Reading a Helical Binder Against a Corynebacterium Transposase

The surface to be covered belongs to a transposase from Corynebacterium, possibly just one domain of it. It takes in a helical patch near the start of the chain and a long helical stretch toward the end, where leucines lie among charged side chains. The binder is a 73-residue miniprotein that lays two helices against it.

Target sequence: MPRYSEQFKRDAVALYENNEDLSLHAASAELGVNRSSLYSWIKQYGTGKRARTKTLRDKAQATTDSERIRQLEKEVSKLREERDILRKAAKYFAEETRW

Starting binder: SLLEEAEEILEGLRQIRAAPRRMLASGSVENSDPMQMLRLRVAIAIRATEKVVKELRAIKKRMKKKKKGKHHH

This is the structural model for those sequences.
Amino acid sequence: MPRYSEQFKRDAVALYENNEDLSLHAASAELGVNRSSLYSWIKQYGTGKRARTKTLRDKAQATTDSERIRQLEKEVSKLREERDILRKAAKYFAEETRW
Amino acid sequence: SLLEEAEEILEGLRQIRAAPRRMLASGSVENSDPMQMLRLRVAIAIRATEKVVKELRAIKKRMKKKKKGKHHH
Repeated sequence: MPRYSEQFKRDAVALYENNEDLSLHAASAELGVNRSSLYSWIKQYGTGKRARTKTLRDKAQATTDSERIRQLEKEVSKLREERDILRKAAKYFAEETRW
Repeated sequence: SLLEEAEEILEGLRQIRAAPRRMLASGSVENSDPMQMLRLRVAIAIRATEKVVKELRAIKKRMKKKKKGKHHH
């Protein structure tokens, strides 16, 4: 019986590949999965490339700080919504267990 | 401020992350598919929010340097 769905494995690999500063050890620890399992999934589902950190030149091309702040306002709004959804999901598990 | 809001979101996500860890460690819940997905989505959100905080801190630092360097005689 598989412990993890195919979607979970693909998303775990995406988490790793989209965050170049996140080590295999740290990613596996954060998700509560064996490092060897995550390594296998990276081999199976991975693109083979990690997202690179933006360079200073890339940031200069992106916009001025004022324009970047406006972009970040939209990102913060999305993350606030996600936090609220995840808080409700976590509360659901806490209520189901009658801690 | 936008930075303060992002920092509040990050703190909230880190608190949300801690609850499943305690539940699983105590044995009060199973590591079910929905629980696994919750942990994954929280991890993704934390990483995204950390990047936003880091960038906003860099912007704030640049703005503070501009204000300090401005003098009137």

Nothing here is measured in a laboratory: the structures and the verdict on each design are computed. A script chooses the edits and applies them to the working design, the best so far. Edited residues always belong to the binder, and the partners they touch to the target.

Problem. Arg47 touches target Asn19 and forms a salt bridge with Glu30, while Val52 rests on Leu72 and Glu75. What happens with Arg47 to His and Val52 to His?

Solution. The result is a predicted gain, and it becomes the working design. His47 hydrogen-bonds to target Glu30, keeps Asn19 and adds Leu15 and Leu22. His52 keeps the valine's partners. A compact, polar ring plausibly suits the mixed surface around position 47, though either edit could be responsible.

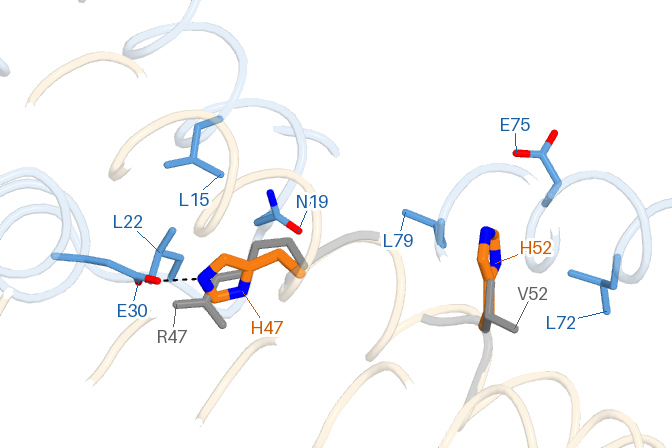
Arg47 to His and Val52 to His near target Glu30 and Leu72, with old side chains gray, new ones orange and target residues blue. Here and below, any dashes link polar atoms that lie close in one sampled model; the discussion ignores those that don't recur across predictions.

Problem. Met35 lies against target Phe93, Val42 against Leu86, and His47 among Leu15, Asn19, Leu22 and Glu30. What follows from Met35 to Phe, Val42 to Thr and His47 to Arg?

Solution. The modelled interaction gets weaker. Phe35 still meets target Phe93, but Thr42 only grazes Leu86, and Arg47 gives up Leu15 and Glu30 while pairing with Asp21. Reduced contact with the two leucines is a likely cost.

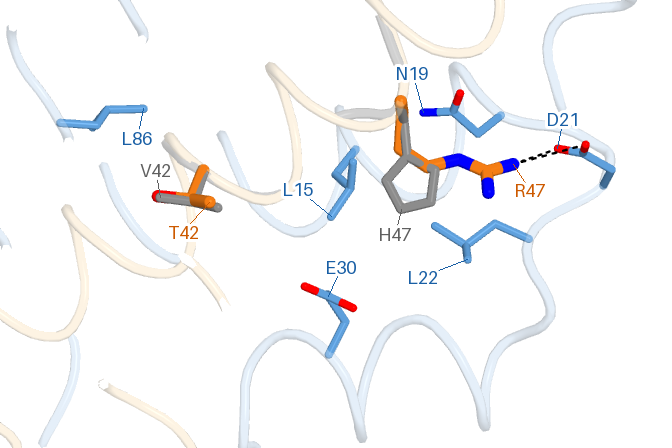
His47 to Arg and Val42 to Thr, with target Leu15, Asp21, Glu30 and Leu86.

Problem. Ser28 touches target Thr97, Ala43 touches Glu30, and Arg62 pairs with Asp65. How does the binder fare with Ser28 to Lys, Ala43 to Val and Arg62 to Lys?

Solution. It is a better predicted binder, and all three edits carry forward. Val43 reaches target Leu15 and Leu31 as well as Glu30. Lys62 preserves the salt bridge, and Lys28 merely brushes Trp99. Valine's extra nonpolar bulk is the most apparent explanation, although it is not tested alone.

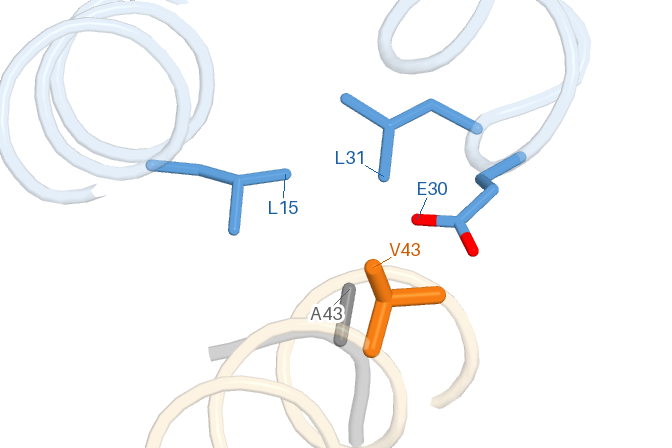
Ala43 to Val beside target Leu15, Glu30 and Leu31.

Problem. Arg39 hydrogen-bonds to the backbone of target Glu30 and leans on Leu31, while Lys66 hardly reaches Asp65. What do Arg39 to Met and Lys66 to Leu do?

Solution. They are predicted to diminish binding. Neither new side chain finds a lasting partner, and binder Met23 loses target Phe93 and Ala94. The cost may be spread across the interface.

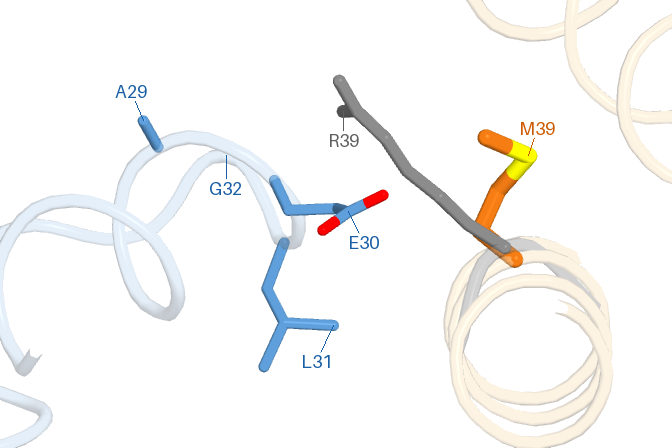
Arg39 to Met near target Glu30 and Leu31.

Problem. Ile9 contacts target Val76, Leu79 and Arg80, Gly12 skims Arg83 and Arg87, and Ala19 has no steady partner. What comes of Ile9 to Thr, Gly12 to Ser and Ala19 to Leu?

Solution. This design is predicted to bind more tightly and takes over as the working design. Thr9 hydrogen-bonds to target Arg80, Ser12 does so to Arg83 and Arg87, and Leu19 settles against Ala90 and Trp99. Small hydroxyl groups can accept bonds from arginines, and leucine suits a tryptophan's face, so each edit could contribute.

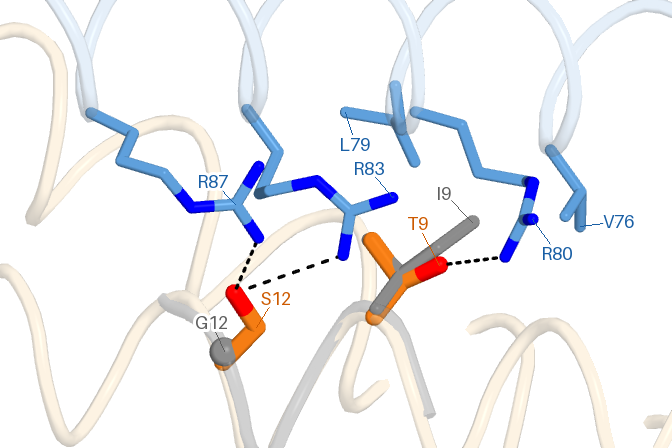
Ile9 to Thr and Gly12 to Ser, with target Arg80, Arg83 and Arg87.

Problem. Met23 spans target Phe93, Ala94, Thr97 and Trp99. His52 contacts Leu72 and Val76 and hydrogen-bonds to Glu75. Where do Met23 to Pro and His52 to Tyr lead?

Solution. They bring a predicted loss. Tyr52 retains the hydrogen bond and trades target Val76 for Leu79, but Pro23 holds none of methionine's partners. Proline also disfavors helices, making position 23 the likelier cause.

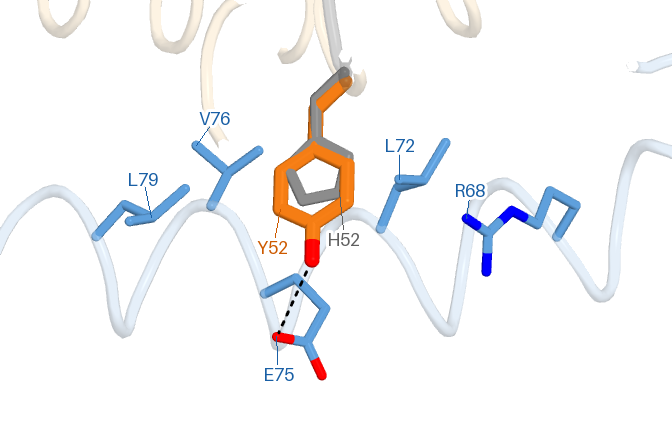
His52 to Tyr near target Leu72, Glu75, Val76 and Leu79.

Problem. Ser12 hydrogen-bonds to target Arg83 and Arg87, and Arg17 pairs with Glu30. What is the effect of Ser12 to Pro and Arg17 to Lys?

Solution. Predicted binding is about unchanged, so the working design stays. Lys17 keeps the salt bridge, and Pro12 touches target Arg83 without hydrogen bonds. Binder Thr9 also loses its bond to Arg80, suggesting that these hydroxyl bonds are dispensable.

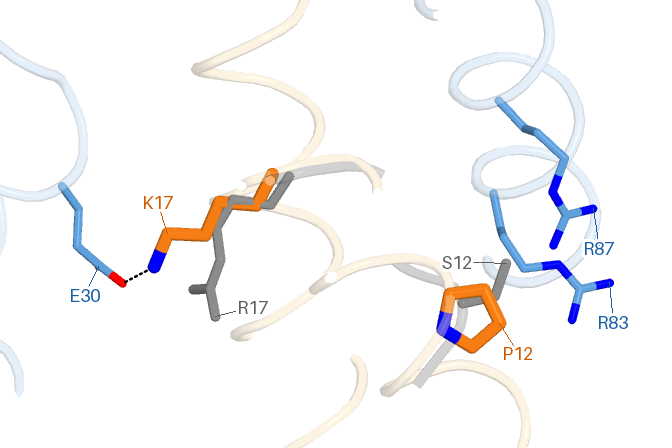
Ser12 to Pro and Arg17 to Lys, with target Glu30, Arg83 and Arg87.

Problem. Glu5 lies against target Arg80 and bonds to it through its own backbone. Arg39 meets Glu30 and Leu31, and Arg41 rests on Leu86. What about Glu5 to Leu, Arg39 to Phe and Arg41 to Glu?

Solution. The design is predicted to bind more weakly. Leu5 scarcely reaches target Arg80, Phe39 keeps both neighbors without the hydrogen bond, and Glu41 only grazes Glu82 and Leu86. Placing an acid near target Glu82 may be unfavorable, but the effects cannot be separated.

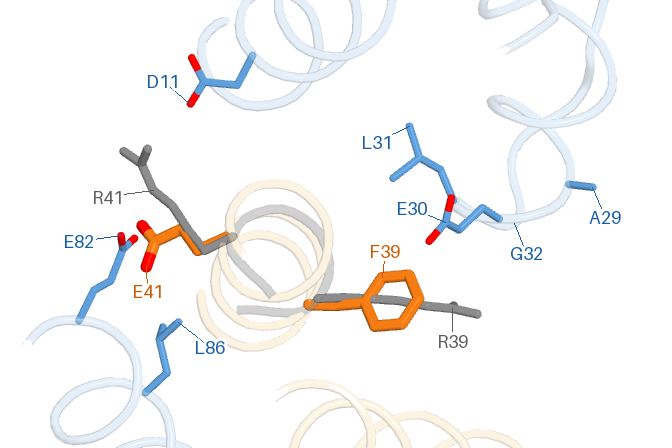
Arg39 to Phe and Arg41 to Glu, with target Glu30, Leu31, Glu82 and Leu86.

Problem. Glu8 forms salt bridges with target Arg80 and Arg83, Ser26 brushes Trp99, and Arg39 holds Glu30 and Leu31. How do Glu8 to Tyr, Ser26 to His and Arg39 to Leu turn out?

Solution. The modelled interaction is much the same, and the edits are set aside. Tyr8 loses both bridges, though binder Glu5 now pairs with target Arg80, perhaps compensating. His26 stays marginal. Leu39 retains only Leu31, so arginine's hydrogen bond appears not to be essential.

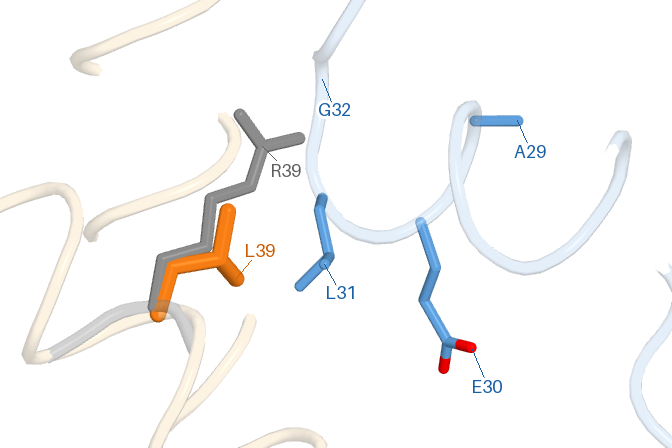
Arg39 to Leu beside target Glu30 and Leu31.

Problem. Val43 and His47 share target Leu15 and Glu30, while His52 meets Leu72, Glu75 and Val76. What happens when Val43 to Ala, His47 to Arg and His52 to Val restore the starting residues?

Solution. The result is a poorer predicted binder. Ala43 touches only target Glu30, Arg47 again pairs with Asp21, and Val52 loses Val76 and the hydrogen bond to Glu75. This supports the three residues of the working design as a group, probably for their broader coverage.

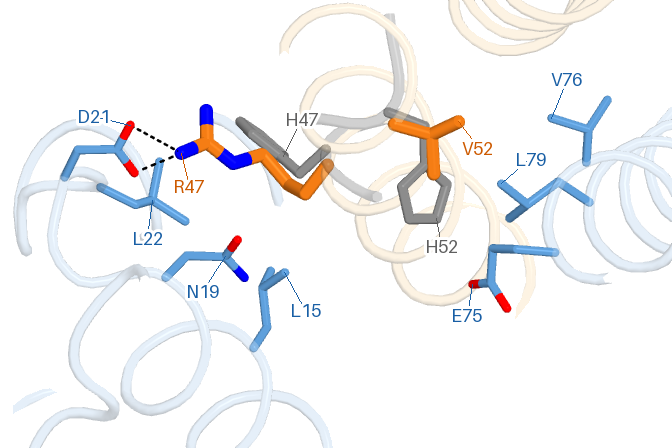
His47 to Arg and His52 to Val, with target Leu15, Asp21, Glu75 and Val76.

Problem. Ile16 sits among target Arg83, Leu86 and Arg87, and Ser26 is at the edge of Trp99. What do Ile16 to Asp and Ser26 to Val bring?

Solution. Binding is predicted to diminish. Asp16 gains a salt bridge with target Arg87 but leaves Arg83 and Leu86, and Val26 has no steady contact. The charge pair apparently cannot replace isoleucine's nonpolar contacts.

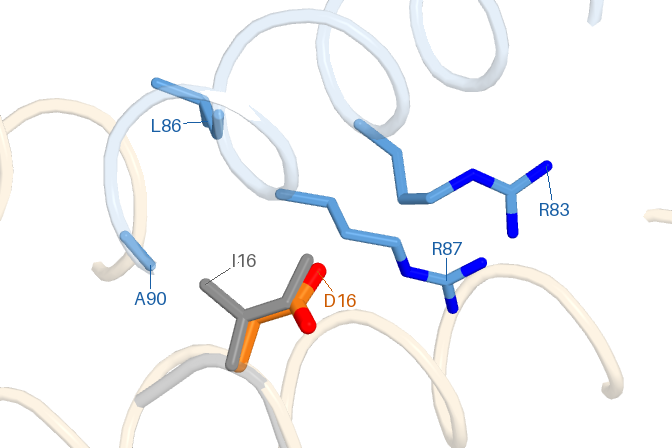
Ile16 to Asp near target Arg83, Leu86 and Arg87.

Problem. Ala6 touches target Val76, Leu13 lies along Arg83, and Lys62 pairs with Asp65. What follows from Ala6 to Ile, Leu13 to His and Lys62 to Phe?

Solution. The predicted loss is large. Ile6 and His13 keep their partners, while Phe62 touches target Leu56 and Asp65 without a salt bridge. Binder Leu2 loses target Leu72 and Val76. Added bulk may displace the start of the first helix, but the contacts do not fully explain so large a drop.

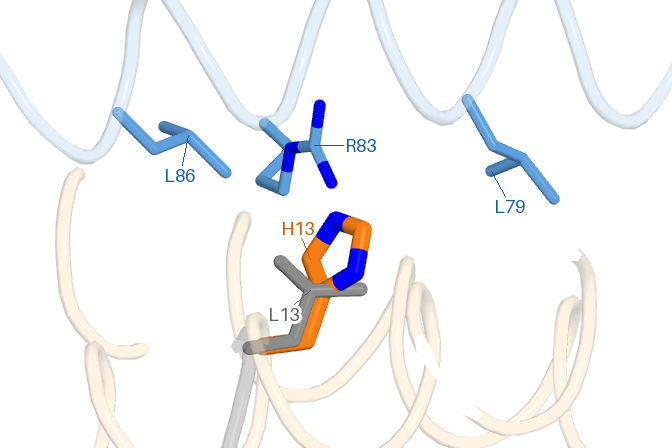
Leu13 to His beside target Leu79, Arg83 and Leu86.

Problem. Asp33 just reaches target Arg3, Arg39 meets Glu30 and Leu31, and Lys62 bridges to Asp65. How do Asp33 to Glu, Arg39 to Lys and Lys62 to Val compare?

Solution. The modelled interaction weakens. Glu33 gains a hydrogen bond to target Ser5, but Lys39 only skims Leu31 and Val62 has no lasting partner. Losing both the Leu31 contact and the Asp65 charge pair may outweigh the new bond.

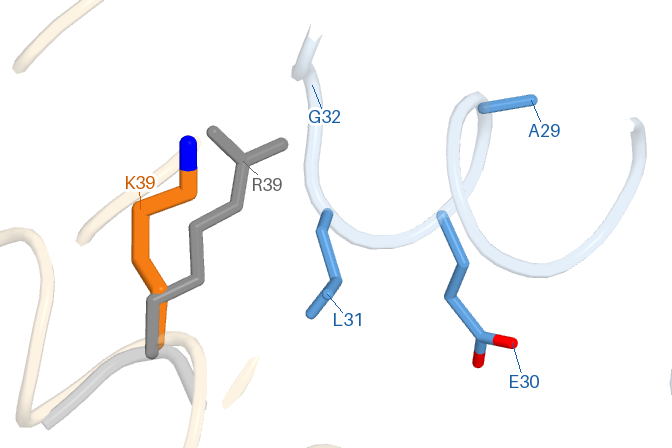
Arg39 to Lys near target Glu30 and Leu31.

Problem. Met23 covers the patch around target Phe93 and Trp99, while Arg39 and His47 both hydrogen-bond to Glu30. What results from Met23 to Ala, Arg39 to Glu and His47 to Phe?

Solution. This is a poorer predicted binder. Ala23 and Glu39 have no steady contacts. Phe47 keeps histidine's neighbors but cannot supply its hydrogen bond. Any of these could matter, and an acid near target Glu30 may add repulsion.

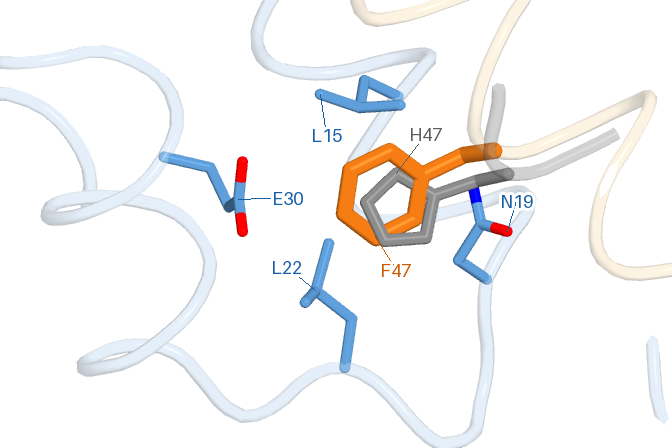
His47 to Phe among target Leu15, Asn19, Leu22 and Glu30.

Problem. Glu8 pairs with target Arg80 and Arg83, Arg41 rests on Leu86, and binder Leu56 touches target Leu72. What do Glu8 to Thr, Arg41 to His and Leu56 to Ile do?

Solution. Predicted binding holds roughly level, and the working design is retained. All three new side chains make only glancing contact, while binder Glu5 again pairs with target Arg80. These positions appear to have some latitude.

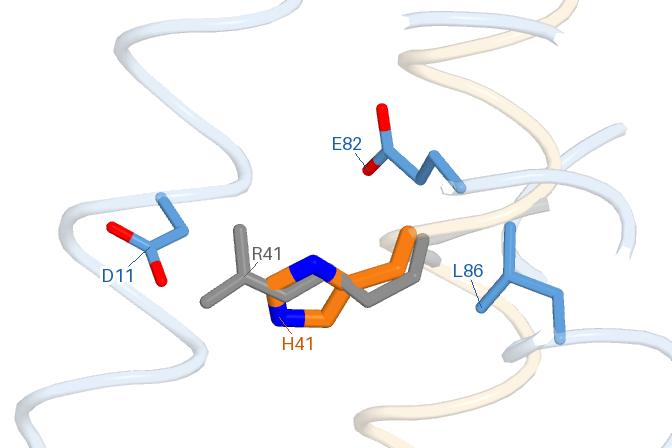
Arg41 to His near target Asp11, Glu82 and Leu86.

Problem. Glu5 contacts target Arg80, Met23 covers the Phe93 patch, and Glu55 touches Leu72 and pairs with Arg68. What comes of Glu5 to Asn, Met23 to Arg and Glu55 to Asp?

Solution. The design is predicted to bind more weakly. Asn5 preserves the contacts with target Arg80, but Arg23 finds no steady partner. The shorter Asp55 leaves Arg68 and Leu72 for target Leu56. Positions 23 and 55 are thus the likelier causes.

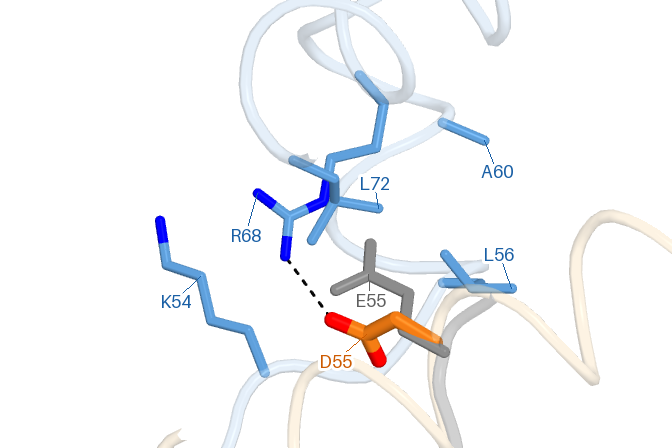
Glu55 to Asp, with target Leu56, Arg68 and Leu72.

The best design overall is the fifth, which carries Thr9, Ser12, Leu19, Lys28, Val43, His47, His52 and Lys62. It is a far better predicted binder than the start, and its interface is modelled with confidence.

Final binder: SLLEEAEETLESLRQIRALPRRMLASGKVENSDPMQMLRLRVVIAIHATEKHVKELRAIKKKMKKKKKGKHHH

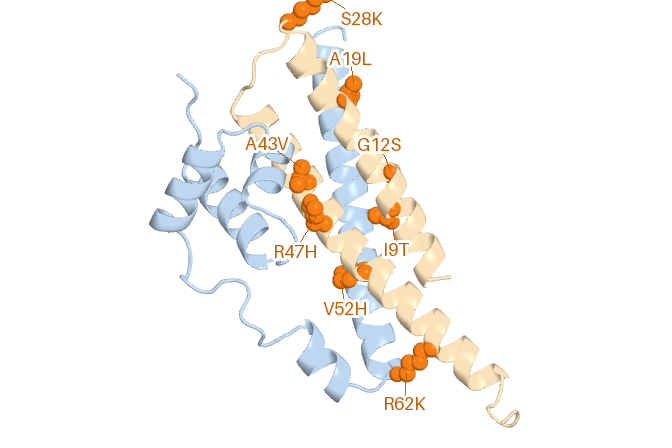
The whole final complex, with the target pale blue, the binder pale orange and the side chains that differ from the start as orange spheres.

What does this target want? Although every edit is tested in company, the predictions favor nonpolar side chains on its nonpolar patches: binder Ile16 at target Leu86, Leu19 and Met23 around Trp99, and Val43 between Leu15 and Leu31. Binder Leu38 and Leu40, never edited, add broad contacts around target Phe93 and Phe8.

Where leucines adjoin acids, the predictions favor histidine, with binder His47 bonding to target Glu30 and His52 to Glu75. They also favor Glu55 facing target Arg68, a positive side chain at binder position 62 facing Asp65, and arginine or leucine at 39 against Leu31. Binder positions 8 and 12 look more forgiving.

The predictions argue against replacing binder Met23, putting acids at binder positions 16, 39 or 41, and combining bulkier residues at 6 and 62 with histidine at 13.